Designing a minibinder against an archaeal SCP2 domain protein

A phenylalanine marks this site on an SCP2 domain-containing protein from Archaea. It sits on a strand that pairs with the third strand of a 74-residue minibinder, whose first and third helices touch the surrounding surface. All structures and binding outcomes here are computed from modelled complexes, not measured.

Target: MDEVSDFLAAARRAESNPSEENILAMVAGLSPFSPPGLEWGIELSSVAGSSYILEDGRLLLVRVSRDEFGPFMQTSVSQIGLESLPPQVLKSLADVKVFLGKVSSHLKLWLERAPKDHPKIDLIQRLVQALEEDFLNQKI

Starting binder: SNGLPLELELPSIGATIEVTVYANGDVTLRVPPRSIPNISIDEVERVLLAYLREHRVPDPEYVVRLVLRALRAL

Computed backbone of the complex, before any changes:
């Protein structure tokens, strides 16, 4: 089983037909490639004080709010299931090449700064190479 | 459903922030807005890790990571 090939197939289906089902399958296939770390999650969307982030194979919901009458800022971080992604977030990913272009750029930055012995380096390098050669920079 | 609130005293800025850790692994953070620009990520990490270990919270490094993510979102 090849995680990169499985993801690319899901990504191609989502590009051809950006239904909720196909976009969810693409996101599910992408999740294993999400790196760990405070600054390194793959952001799927940021909507009205909520951010949906893939980090280390998990989907996180980050919410920021202010006490309506108090002097505090509040944030929360929850791990949620992919089925909890709002349709609005899924629609924001419908331009698959734009989204995956951002993912590739983000992962390239992670590769530059990650410890050389990080266990995900080879996997993420393979993903970035495949995205650039097979999906984003395809020629005639 | 009720969390464990922790009040973290941050001597470098003379402020306290509240961290709530829930049994399902969720976290919340409450911070006075005036304190936000002055909070040291390193100090929060150090102080919080010590508190979590003292209270035997499971997987304290992961909880710290979630709290730091919550703090960065501010």
């Amino acid at each position: 089983m090849d995680e990169v090939s499985d993801f690319l197939a899901a990504a191609r289906r989502a590009e051809s037909n950006p239904s909720e089902e196909n976009i969810l399958a693409m996101v599910a296939g992408l999740s294993p490639f999400s790196p760990p770390g405070l600054e390194w999650g793959i952001e799927l969307s940021s909507v009205a004080g909520s951010s949906y982030i893939l980090e280390d194979g998990r989907l996180l919901l980050v919410r920021v709010s202010r006490d309506e009458f108090g002097p505090f800022m509040q944030t929360s971080v929850s791990q949620i299931g992919l089925e909890s992604l709002p349709p609005q977030v899924l629609k924001s990913l419908a331009d698959v090449k734009v989204f995956l272009g951002k993912v590739s750029s983000h992962l390239k930055l992670w590769l530059e700064r990650a410890p050389k012995d990080h266990p995900k380096i080879d996997l993420i390098q393979r993903l970035v190479q495949a995205l650039e050669e097979d999906f984003l920079n395809q020629k005639i | 459903s009720n969390g464990l609130p922790l009040e973290l005293e941050l001597p470098s800025i003379g402020a306290t922030i509240e961290v709530t850790v829930y049994a399902n692994g969720d976290v919340t953070l409450r911070v006075p807005p005036r304190s936000i620009p002055n909070i040291s990520i390193d100090e929060v990490e150090r102080v919080l890790l010590a508190y979590l270990r003292e209270h035997r919270v499971p997987d304290p490094e992961y909880v710290v990571r979630l709290v730091l993510r919550a703090l960065r979102a501010l």

Each mutant edits the running best, initially the starting binder, and is compared with it.

1. Pro33 to Met: predicted binding improves over the running best. In the binder's first helix, proline rests against target Pro71, Phe72 and Met73. Methionine keeps these contacts and adds a backbone hydrogen bond to Pro71, while binder Arg30 loses touch with target Gln74. The gain probably comes from the backbone NH, which proline lacks. The edit is carried forward.

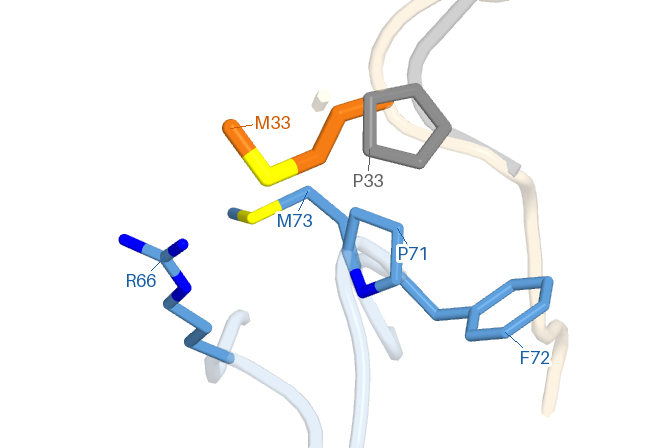
Pro33 to Met, with the old side chain gray, the new one orange, and target Arg66, Pro71, Phe72 and Met73 blue. These views use one predicted model apiece and draw its polar contacts as dashes; the text counts only contacts that most of the models share.

2. For the Tyr62 to Thr mutant, the modelled interface binds about as well. Tyrosine, in the third helix, leans on target Arg58, whereas threonine makes no lasting contact. That packing appears dispensable, but with no gain, tyrosine stays.

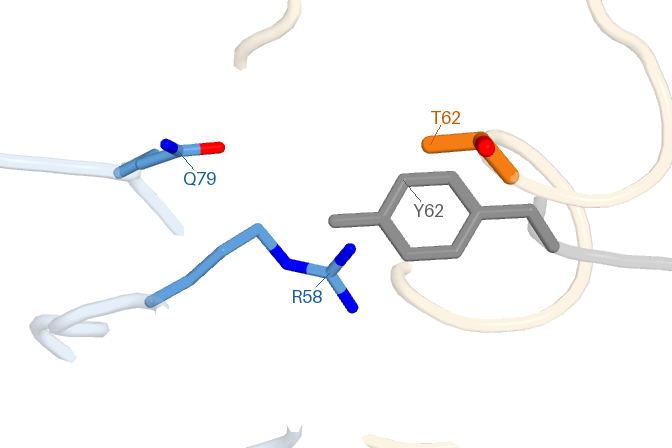
Tyr62 to Thr, with target Arg58 and Gln79.

3. Arg30 to Pro sends predicted affinity sharply down. On the pairing strand, arginine forms a salt bridge with target Asp67 and lies against Phe72. The mutant cannot be placed reliably on the target. Proline removes the charge and probably distorts the strand, and these effects cannot be separated here.

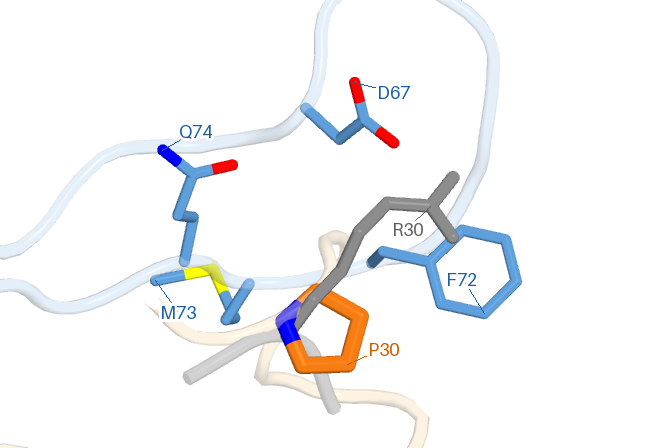
Arg30 to Pro, overlaid on the earlier pose, with target Asp67, Phe72, Met73 and Gln74.

4. For the Val27 to Ser mutant, predicted affinity declines. This strand position keeps its backbone hydrogen bond to target Val77, and binder Leu29 and Tyr62 even gain interactions with target Thr75 and Arg58, respectively. The contacts do not explain the loss; perhaps small, polar serine supports the strand less well than valine.

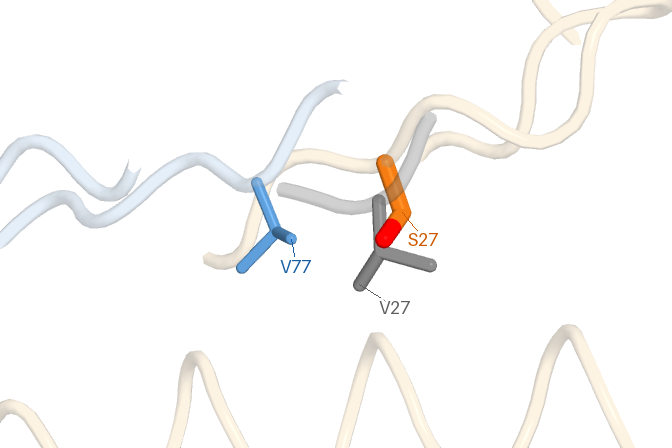
Val27 to Ser, with target Val77.

5. Pro32 to Val: predicted binding deteriorates greatly versus the running best. Proline ends the pairing strand against the ring of target Phe72, and with valine no convincing complex emerges. Since valine is also nonpolar and similar in size, proline's shape or backbone restraint may be what matters.

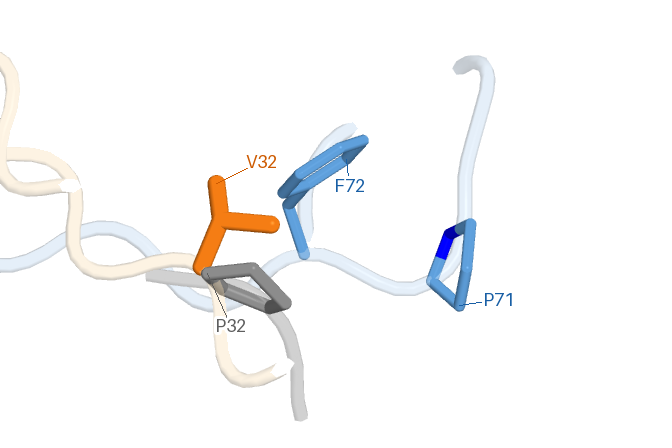
Pro32 to Val, overlaid on the earlier pose, with target Pro71 and Phe72.

6. For the Val31 to Tyr mutant, the modelled interface binds far worse. Tyrosine keeps the strand's backbone bond to target Met73, adds packing against Met73 and Gln74, and hydrogen-bonds to Thr75. However, binder Met33 loses target Phe72, binder Ile36 loses target Met73, and binder Ala70 loses its bond to target Thr75. The bulky ring seems to make its contacts by displacing its neighbours.

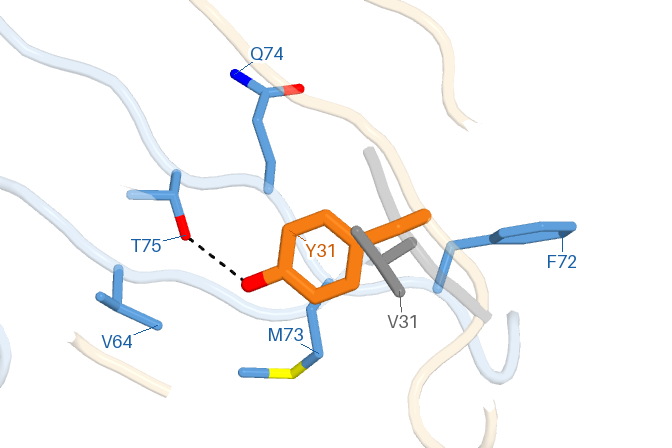
Val31 to Tyr, with target Val64, Phe72, Met73, Gln74 and Thr75.

7. Tyr51 to Arg moves predicted affinity up. Neither residue, in the second helix, stays in touch with the target, so the contacts offer no explanation. An effect on the binder's fold or overall charge is possible. Arg51 joins Met33 in the running best.

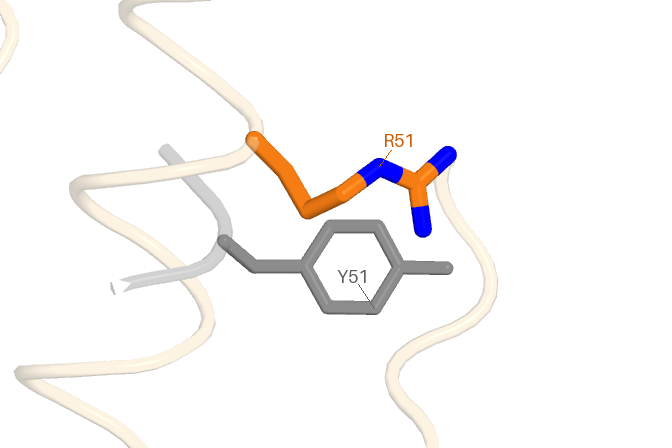
Tyr51 to Arg, with no target residue near enough to draw.

8. For the Met33 to Ala mutant, predicted affinity holds steady. Alanine gives up methionine's packing against target Arg66, Pro71, Phe72 and Met73, but retains the backbone bond to Pro71. This supports the inference that the main chain matters more here than the side chain. Methionine stays.

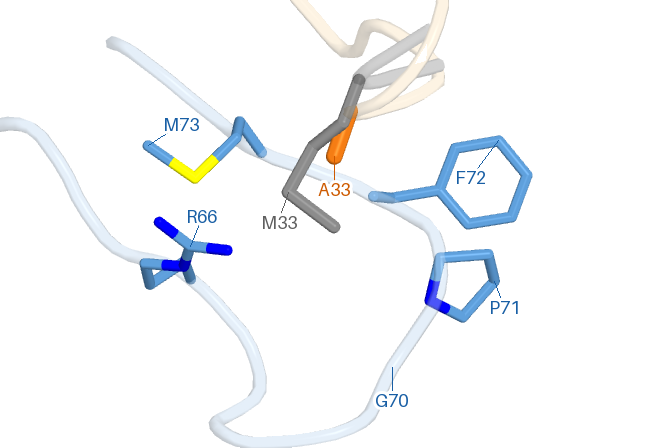
Met33 to Ala, with target Arg66, Pro71, Phe72 and Met73.

9. Pro32 to Leu: predicted binding falls far below the running best. Where proline meets target Phe72 in a defined complex, leucine yields no dependable arrangement. A longer hydrophobic side chain apparently cannot stand in for the ring either.

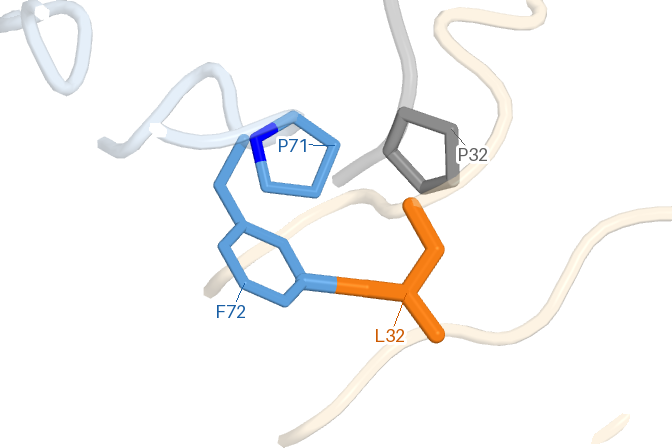
Pro32 to Leu, with target Pro71 and Phe72.

10. For the Asn38 to Gly mutant, the modelled interface binds much the same. This first-helix position has no persistent target contact before or after, which may explain why its side chain can go. The edit is not kept.

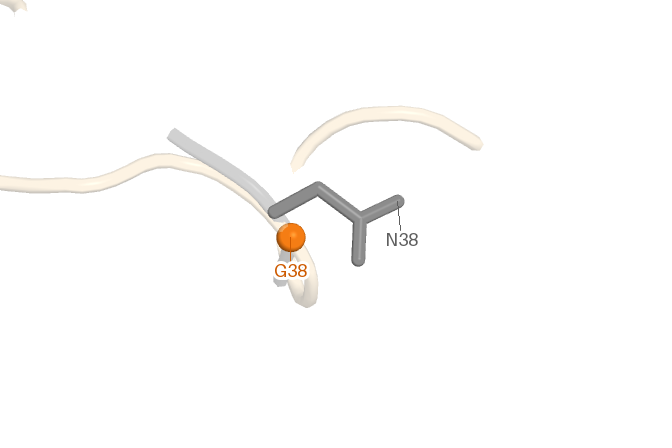
Asn38 to Gly, with no target residue near enough to draw.

11. Ala70 to His brings predicted affinity steeply down. From the third helix, alanine nestles against target Thr75 and hydrogen-bonds to it through the backbone. With histidine the binder's placement is uncertain, plausibly because the ring does not fit where the helix approaches so closely.

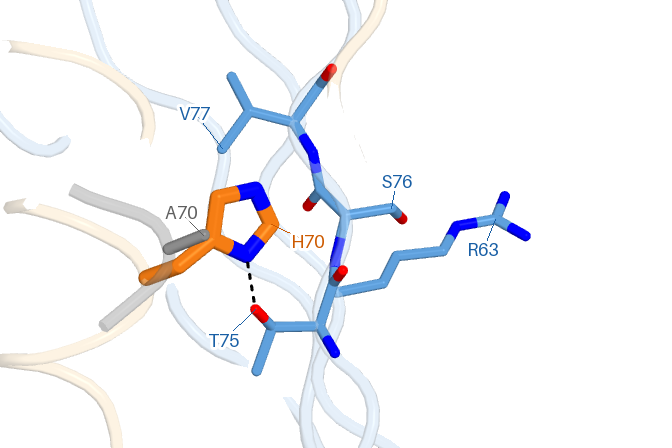
Ala70 to His, with target Arg63, Thr75, Ser76 and Val77.

12. For the Pro32 to Tyr mutant, predicted affinity declines severely. Tyrosine could in principle replace proline's contact by stacking on target Phe72, yet no trustworthy binding mode appears. Valine, leucine and tyrosine all fare badly, suggesting that proline sets the geometry between strand and helix.

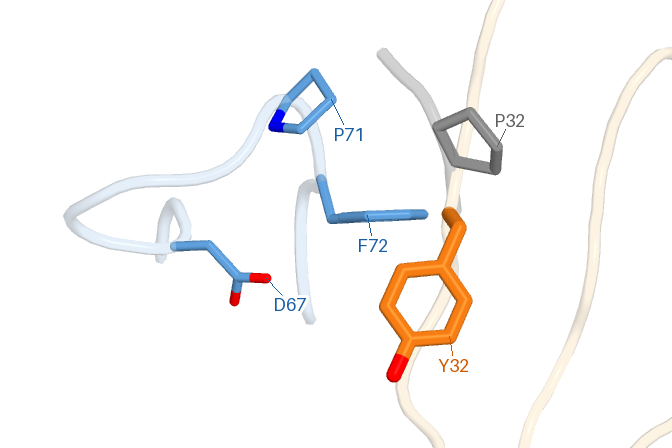
Pro32 to Tyr, overlaid on the earlier pose, with target Asp67, Pro71 and Phe72.

13. Arg72 to Tyr: predicted binding holds steady versus the running best. Late in the third helix, arginine touches target Leu38 and Glu39, while tyrosine touches only Glu39. Neither the positive charge nor the Leu38 contact seems essential here. Arginine remains.

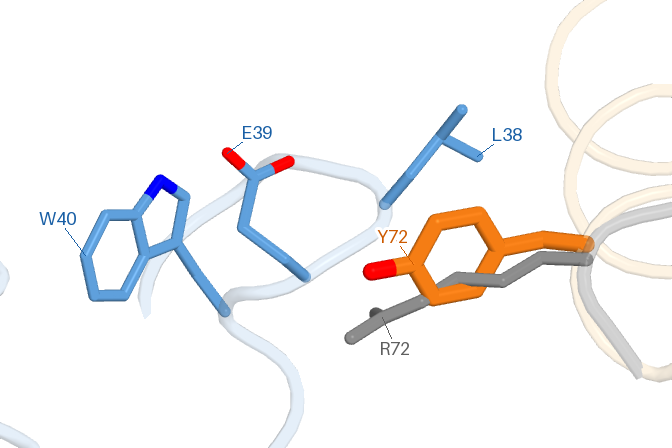
Arg72 to Tyr, with target Leu38, Glu39 and Trp40.

14. For the Leu66 to Asn mutant, the modelled interface binds better. Both side chains reach from the third helix to target Val77. Elsewhere, binder Leu29 gains contact with target Thr75 and binder Arg65 with target Gly37 and Leu38, while binder Asp26 loses its hydrogen bond to target Ser78. The benefit may come from the helix settling differently, since asparagine itself gains no partner. The edit is carried forward.

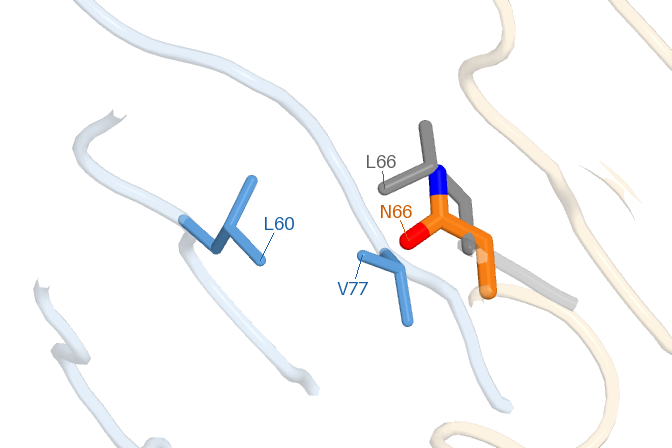
Leu66 to Asn, with target Leu60 and Val77.

15. Arg65 to Asp leaves predicted affinity essentially flat. This third-helix arginine touches target Gly37 and Leu38 and forms a salt bridge with Glu55, but lies near the target's positive Arg58. Aspartate keeps only the Leu38 contact, and binder Leu29, Arg69 and Ala70 lose some packing. Relief of charge repulsion may offset these losses. Arginine is retained.

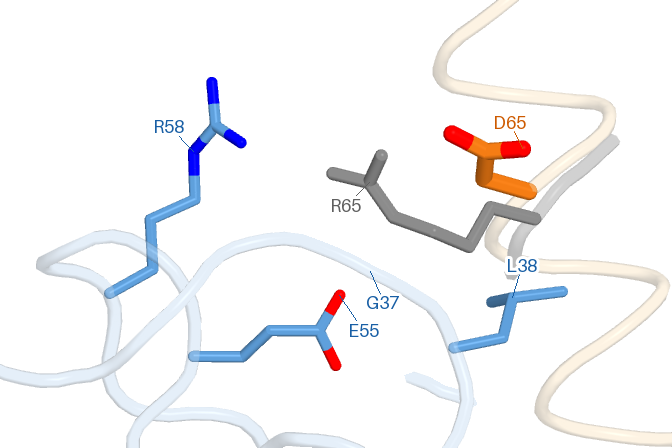
Arg65 to Asp, with target Gly37, Leu38, Glu55 and Arg58.

16. For the Val27 to Tyr mutant, predicted affinity declines sharply. Valine both pairs with the backbone of target Val77 and packs against it, whereas the tyrosine mutant has no well-defined docking. Taken with the serine result, this suggests a need for a compact, nonpolar side chain.

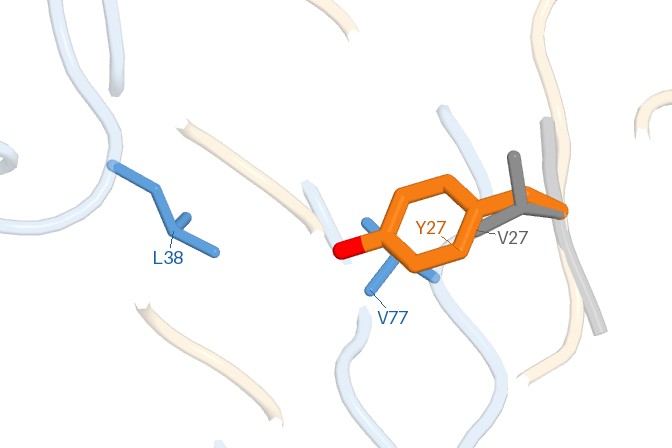
Val27 to Tyr, with target Leu38 and Val77.

17. Leu74 to Val: predicted binding stays about level with the running best. The binder's terminal leucine contacts target Met73 and Thr75, and valine reaches only Thr75. Binder Leu29 and Ala70 lose their hold on that threonine, while binder Arg65 gains packing with target Glu55. The chain end seems tolerant of trimming, and leucine stays.

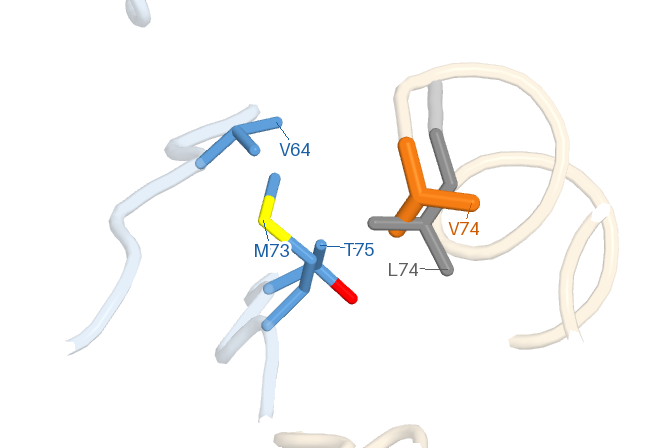
Leu74 to Val, with target Val64, Met73 and Thr75.

18. For the Met33 to Phe mutant, the modelled interface binds about equally well. Of methionine's packing partners, phenylalanine keeps only target Met73, but the backbone bond to target Pro71 persists. Methionine, alanine and phenylalanine share that bond, the likely reason they perform alike. The edit is not kept.

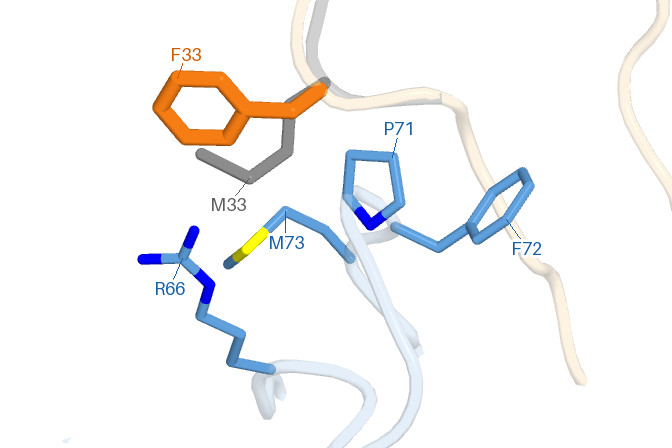
Met33 to Phe, with target Arg66, Pro71, Phe72 and Met73.

The overall best design combines Pro33 to Met, Tyr51 to Arg and Leu66 to Asn. It is predicted to bind far better than the start, and its interface is modelled with confidence.

Final binder: SNGLPLELELPSIGATIEVTVYANGDVTLRVPMRSIPNISIDEVERVLLARLREHRVPDPEYVVRNVLRALRAL

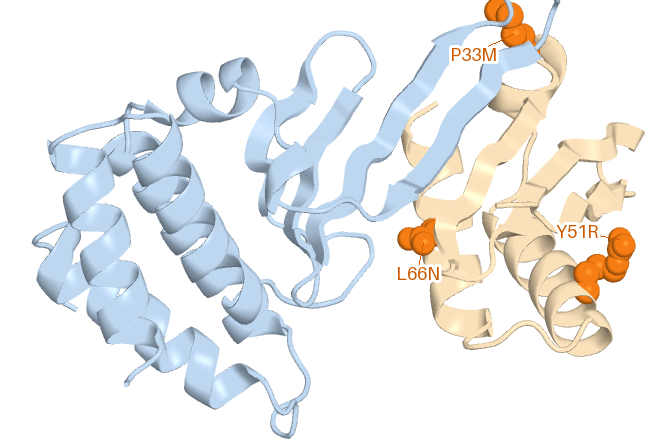
The final complex, with the target pale blue, the binder pale orange and side chains that differ from the start as orange spheres.

The predictions favor a binder that extends the target's sheet, with binder Val27, Leu29 and Val31 bonding to the backbones of target Val77, Thr75 and Met73. Compact, nonpolar valine suits positions 27 and 31. Binder Arg30 supplies a charge for target Asp67, and rigid binder Pro32 meets target Phe72. Position 33 appears to need a backbone NH for target Pro71, while accepting small or large side chains.

In the binder's helices, the predictions favor small Ala70 against target Thr75, asparagine over leucine at 66 and, for unclear reasons, arginine over tyrosine at 51. Binder positions 38, 62, 65, 72 and 74 tolerate the edits tried. The choices to avoid are proline at 30 or 33, replacing Pro32, serine at 27, and bulky rings at 27, 31 or 70.